Biochemist: A lone phenylalanine sits among the arginines and lysines of this site on small ribosomal subunit protein uS15 from Ehrlichia ruminantium.

The target sequence is: MSVTPERKSELISEYCLKKGDTGSSFVQCAILSERIRNLTEHLKIHKKDFHCRRGLMVLVCRRRNELQYIRRKYGNDRYLALVKQLGIRDVFH

The starting 94-residue minibinder is: GYSFSEVEEKIAEKFVEVLVKNGYKEPFKRVDFELEEVGKLPDGSTKFKLEIEFKEPIRESFKKELKEAKKELVEKYGLEEILEEEIERVLENQ

Structure prediction before any mutation:
């Protein structure tokens, strides 16, 4: 499931590291989380859409990779703040 | 209670975590799962059923860790579950 241009702009504005930042790992995690939400809503209706469920697993894996990079690059405190802001659980303890 | 979307996402997160921890770089090639709303628990929250299908042979250490992950999910979300495993190659088991 795609993210609308309007929603993407909101996410970029909310999660960017600085003005004009449209592609940082923080922004990427936010966009991935929105796409994950959209896929899970789709699967509620289309429970047998195995291609979409595979897509869900891909996006979750990508978000985990981005979070790992953030934790390594920017430290645990920045990672935990992002995780809290996104409403996901801490996967690295 | 939990919404369908919340539970589906948390299940996906848990399986990605377990598979990556066990060296599977592409979790989406190893497991499919299906979550279904199947009723209400006595407290009025939604009851879910979880079905799991594995695509490739599974190491014994992964089976143990998967059972632990499944137990955690069942306890946290009150799942009704049936675990379906794809049996490793017939030659190895025959």
């Amino acid at each position: 499931m795609s993210v609308t241009p309007e929603r993407k702009s909101e996410l970029i504005s909310e999660y960017c590291l600085k003005k004009g930042d449209t592609g940082s790992s923080f922004v990427q995690c936010a966009i991935l989380s929105e796409r994950i939400r959209n896929l899970t809503e789709h699967l509620k209706i289309h429970k047998k859409d195995f291609h979409c469920r595979r897509g869900l697993m891909v996006l979750v894996c990508r978000r985990r990779n981005e979070l790992q990079y953030i934790r390594r690059k920017y430290g645990n405190d920045r990672y935990l703040a992002l995780v809290k802001q996104l409403g996901i659980r801490d996967v690295f303890h | 209670g939990y919404s369908f979307s919340e539970v589906e996402e948390k299940i996906a997160e848990k399986f990605v975590e377990v598979l990556v921890k066990n060296g599977y770089k592409e979790p989406f090639k190893r497991v499919d799962f299906e979550l279904e709303e199947v009723g209400k628990l006595p407290d009025g929250s939604t009851k879910f059923k979880l079905e799991i299908e594995f695509k490739e042979p599974i190491r014994e250490s992964f089976k143990k860790e998967l059972k632990e992950a499944k137990k955690e999910l069942v306890e946290k979300y009150g799942l009704e579950e049936i675990l379906e495993e794809e049996i490793e190659r017939v030659l190895e088991n025959q």

Structural biologist: Every structure and binding change we discuss is computed, not measured.

Biochemist: What is the net effect of the binder mutation Lys14→Ile?

Structural biologist: Lys14, on the first helix, lies near target Arg89. The prediction is a net gain in binding, so this design becomes the baseline. Isoleucine only grazes Arg89, so the benefit probably comes from removing charge repulsion.

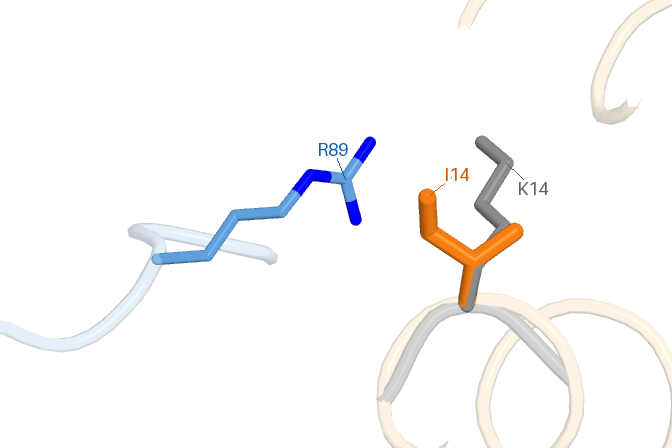
Lys14→Ile beside target Arg89, with the old side chain gray, the new one orange and target residues blue. The close-ups each come from a single predicted structure, whose polar contacts are dashed; a bond that most other predictions lack is treated as absent in the text.

Biochemist: What verdict would you give Ala12→Tyr, Val31→Ile and Glu36→Tyr together?

Structural biologist: Ala12 rests against target Leu56. On the binder's first strand, Val31 brushes target Met57 and Glu36 has no steady partner. Very unfavourable; predicted binding falls sharply. No reliable pose emerges. Tyrosine may crowd position 12, but the mutations aren't separated.

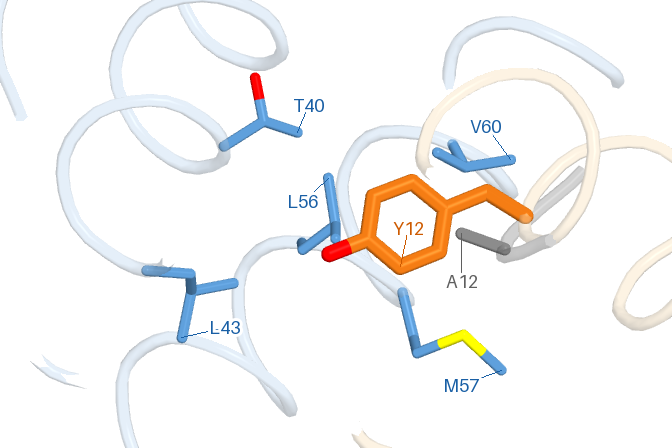
Ala12→Tyr, overlaid on the baseline pose, near target Leu56, Met57 and Val60.

Biochemist: Is it predicted to bind better or worse after Phe4→Leu, Ala12→Lys and Glu17→Arg?

Structural biologist: Along the first helix, Phe4 contacts target Leu43 and Lys44, Ala12 meets Leu56, and Glu17 bridges to Arg89 and touches Val91. Far worse, the model says. Without a trustworthy pose, contacts can't explain it, though added positive charge plausibly suits this basic site poorly.

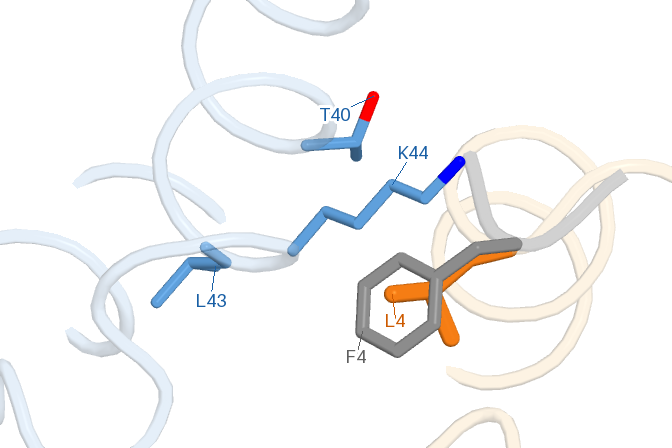
Phe4→Leu, overlaid on the baseline pose, near target Leu43 and Lys44.

Biochemist: If we make Glu9→Asn, do we lose predicted affinity?

Structural biologist: Glu9, on that helix, lies against target Ile36 and forms a salt bridge with Arg63. Yes, predicted affinity falls steeply. The binder can't be placed confidently, perhaps because a shorter, neutral amide cannot keep that bridge.

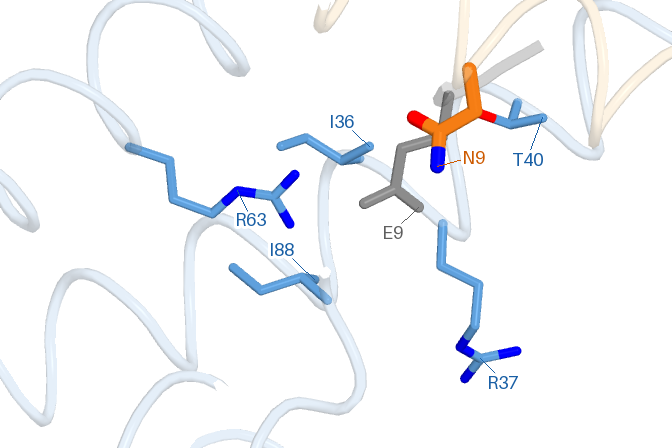
Glu9→Asn near target Ile36, Arg37 and Arg63.

Biochemist: So if I introduce Glu13→Asp, is binding expected to go down?

Structural biologist: Glu13, a turn along, touches target Val60 and pairs with Arg63. Yes, modelled binding drops. Aspartate keeps the salt bridge but loses Val60, suggesting that length matters alongside charge.

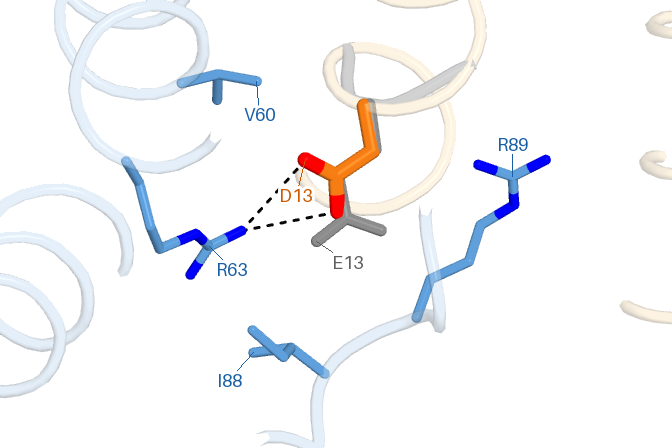
Glu13→Asp near target Val60 and Arg63.

Biochemist: What is the net effect of Phe28→Glu?

Structural biologist: This loop phenylalanine lies against target Arg54, Met57 and Val58. A predicted gain, and the new baseline. Glutamate still contacts Met57 and Val58. It forms no salt bridge, but its charge may suit the basic surroundings.

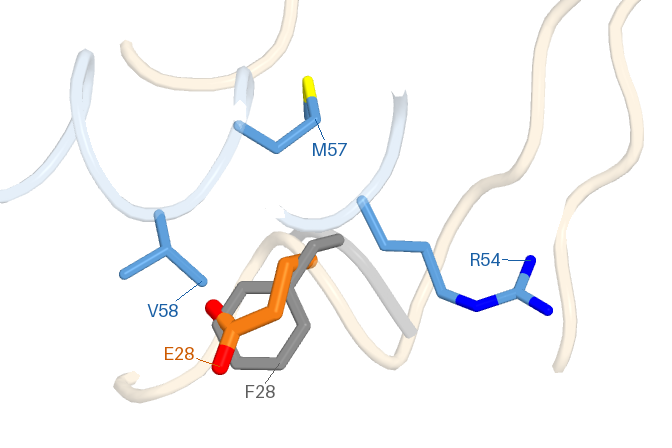
Phe28→Glu near target Arg54, Met57 and Val58.

Biochemist: Your verdict on Ser5→Asp, Val16→Ile and Phe33→Tyr?

Structural biologist: On the helix, Ser5 hydrogen-bonds to target Glu41, and Val16 nestles against Met57, Val60 and Cys61. Strand residue Phe33 holds target Arg53 through packing and a backbone hydrogen bond. Strongly unfavourable; computed binding goes far down. Ile16 and Tyr33 keep those contacts, while Asp5 touches target Thr40 and brings negative charge beside Glu41. That repulsion is a suspect, though not isolated.

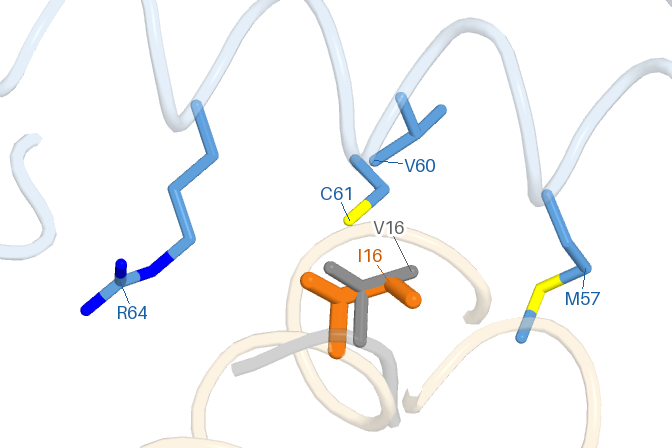
Val16→Ile near target Met57, Val60 and Cys61.

Biochemist: Better or worse after Ser5→Tyr alone?

Structural biologist: This again replaces the partner of target Glu41. Much worse, by prediction. Tyrosine hydrogen-bonds to target Arg37 and lies across Thr40 and Glu41, while binder Glu8 loses target Leu43. Both replacements give up serine's bond to Glu41, so a small donor may fit best.

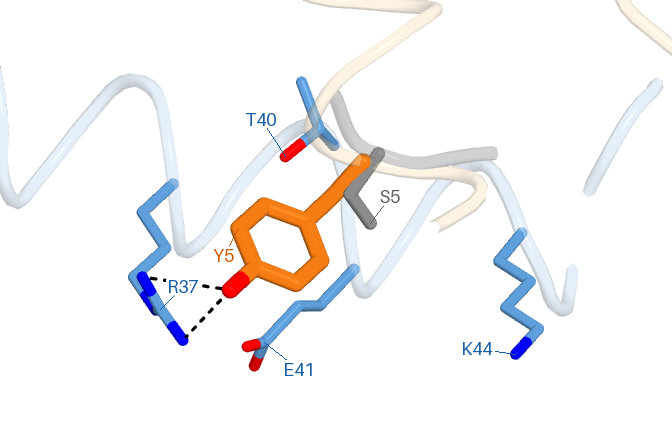
Ser5→Tyr near target Arg37, Thr40 and Glu41.

Biochemist: Do we lose modelled affinity with Phe4→Lys, Val16→Leu and Glu72→Met?

Structural biologist: Phe4 covers target Leu43 and Lys44; Val16 meets Met57, Val60 and Cys61; and Glu72, on the binder's second helix, pairs with target Arg89. Yes, expected affinity plunges. There is no dependable pose, so I can't apportion blame between altered packing and the missing acid.

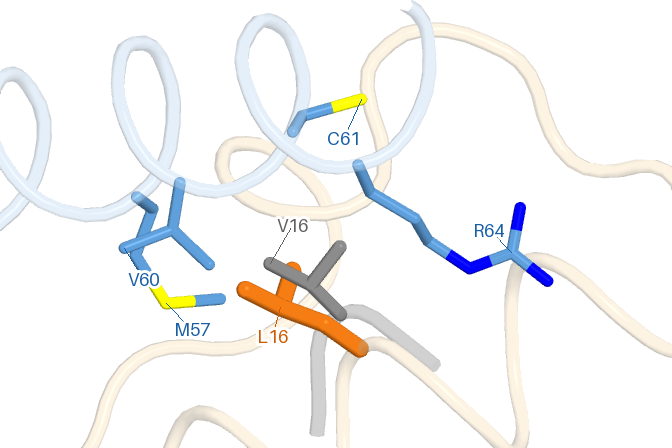
Val16→Leu, overlaid on the baseline pose, near target Met57, Val60 and Cys61.

Biochemist: If I introduce Lys10→Ile, Gly23→Asp and Glu34→Val, does computed binding go down?

Structural biologist: Helix residue Lys10 skims target Gly87, Ile88 and Arg89, loop residue Gly23 has no steady contact, and strand residue Glu34 bridges to target Lys48. No, predicted binding goes up, and all three join the baseline. Ile10 grazes Arg89, Asp23 remains unengaged, and Val34 and binder Asp32 meet target Phe50. Binder Glu9 also gains a bridge to target Arg37. Covering Phe50 may help, but no single mutation can take the credit.

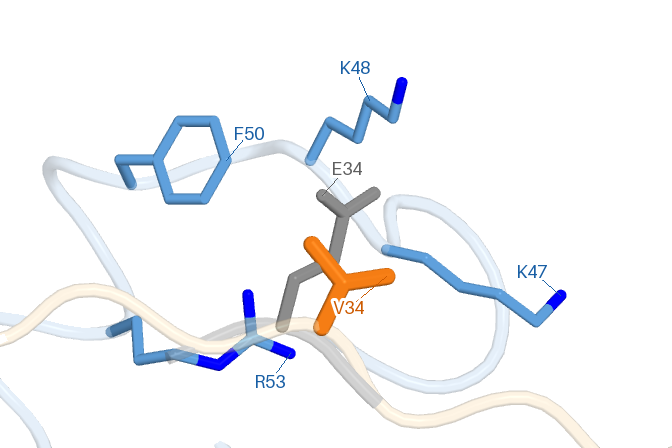
Glu34→Val near target Lys48 and Phe50.

Biochemist: What is the net effect of Glu13→Asp, Ile14→Val and Asp32→Asn?

Structural biologist: Glu13 engages target Val60 and Arg63, Ile14 now leans on Arg89, and Asp32 on Phe50. A net loss in modelled binding. Asp13 keeps Val60 but bridges to Arg89 instead, Val14 retains its contact, and Asn32 scarcely reaches Phe50. That fits the earlier aspartate result, though the others may contribute.

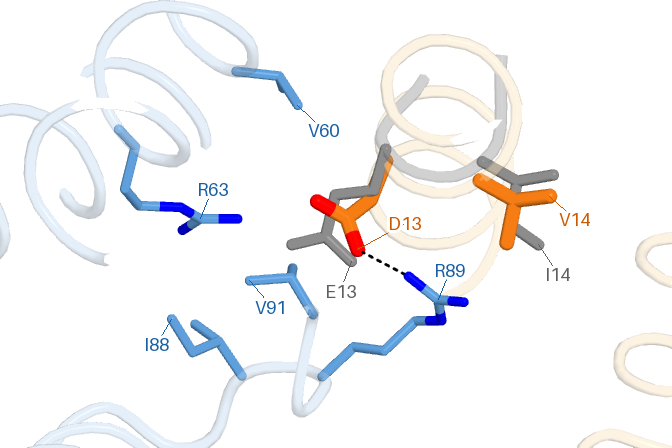
Glu13→Asp and Ile14→Val near target Val60, Arg63 and Arg89.

Biochemist: How would you judge Glu8→Phe?

Structural biologist: Glu8, on the first helix, touches target Thr40 and Leu43 and pairs with Arg53. Neutral; predicted binding is about flat, so the baseline stays. The ring keeps that packing and adds target Leu56, while binder Asp32 takes over the Arg53 bridge. Packing lost at binder positions 12, 13 and 16 may offset any benefit.

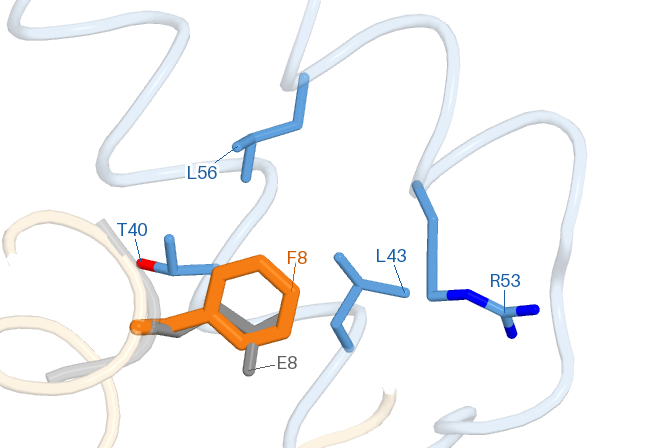
Glu8→Phe near target Thr40, Leu43, Arg53 and Leu56.

Biochemist: Is it expected to bind better or worse after Glu28→Phe?

Structural biologist: Glu28 currently rests on target Arg54 and Val58. Worse, according to the model. The ring contacts target Met57, Val58 and Cys61, but binder Glu9 loses target Arg37, and Glu17 loses Arg64. Both directions of this swap favor glutamate, possibly for its charge.

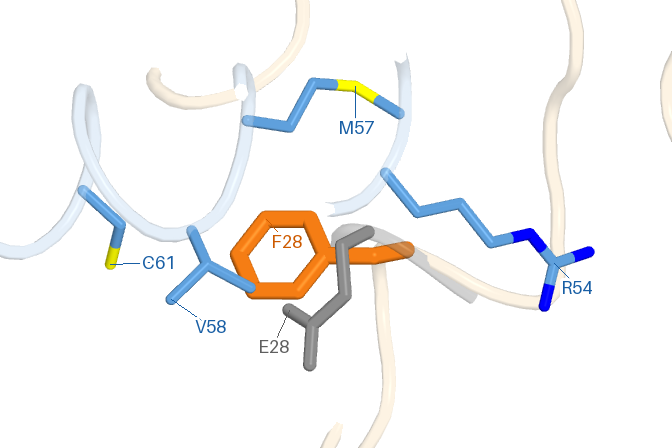
Glu28→Phe near target Arg54, Met57, Val58 and Cys61.

Biochemist: If we make Glu13→Val, do we lose predicted affinity?

Structural biologist: Glu13 spans target Val60 and Arg63. Yes, computed affinity falls. Valine touches Val60 and Arg89, which apparently doesn't repay the missing salt bridge.

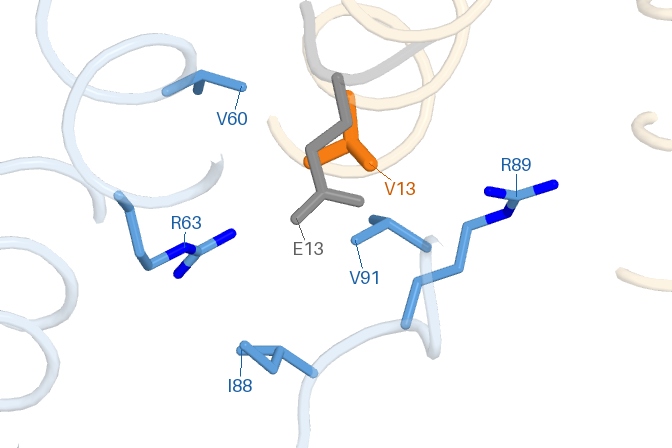
Glu13→Val near target Val60, Arg63 and Arg89.

Biochemist: Does modelled binding go down with Glu9→Trp?

Structural biologist: Glu9 now bridges target Arg37 and Arg63 while touching Ile36. Yes, predicted binding drops dramatically. No convincing pose results; as with asparagine, losing the carboxylate is a likely cause.

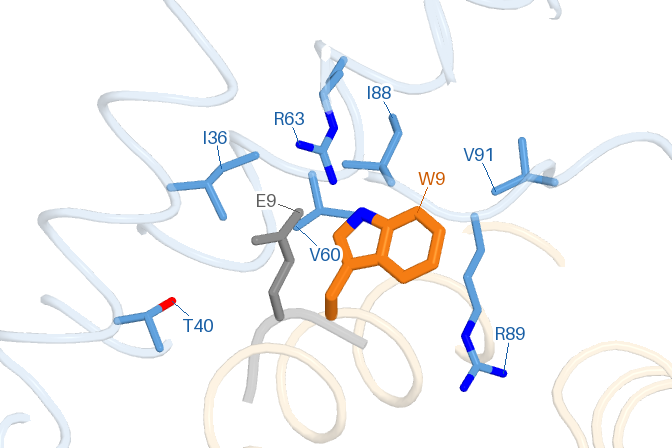
Glu9→Trp near target Ile36 and Arg63.

Biochemist: What is the net effect of Glu13→Phe?

Structural biologist: The glutamate's partners remain target Val60 and Arg63. A predicted loss. The ring reaches target Val60 and Val91 but cannot bridge to Arg63. Only glutamate holds Val60 and Arg63 together, which may explain its advantage.

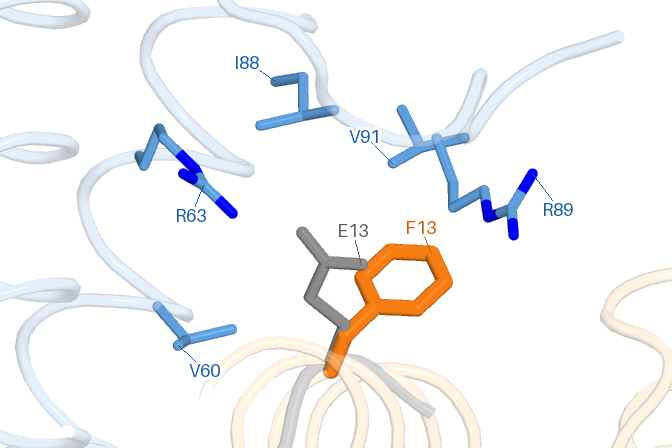
Glu13→Phe near target Val60, Arg63 and Val91.

Biochemist: Which design ranks highest overall?

Structural biologist: The one carrying Lys10→Ile, Lys14→Ile, Gly23→Asp, Phe28→Glu and Glu34→Val. It has a confidently modelled interface and is predicted to bind far better than the start.

Its sequence is: GYSFSEVEEIIAEIFVEVLVKNDYKEPEKRVDFVLEEVGKLPDGSTKFKLEIEFKEPIRESFKKELKEAKKELVEKYGLEEILEEEIERVLENQ

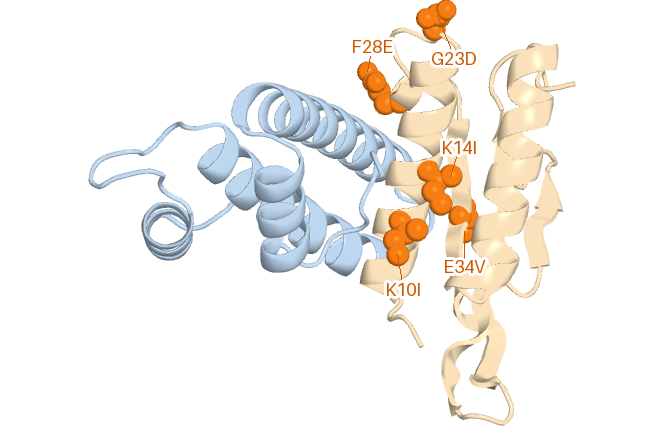
The whole final complex, target pale blue and binder pale orange, with side chains that differ from the start as orange spheres.

Biochemist: What does this target want from a binder?

Structural biologist: The predictions favor an acidic helix face against its arginines, especially Glu9 for target Arg37 and Arg63, and Glu13 for Val60 and Arg63. They also favor a small hydrogen-bonding serine at binder position 5, uncharged isoleucine at 14 and glutamate at 28, while position 8 accepts glutamate or phenylalanine.

Binder Phe4, Ala12, Val16, Phe33 and Val34 supply nonpolar packing, and Glu17 and Glu72 pair with target Arg89, though none of these is varied alone. Avoid placing like charges together, putting bulk at position 5, shortening Glu13, or trading the salt bridges at 9 and 13 for hydrophobic side chains.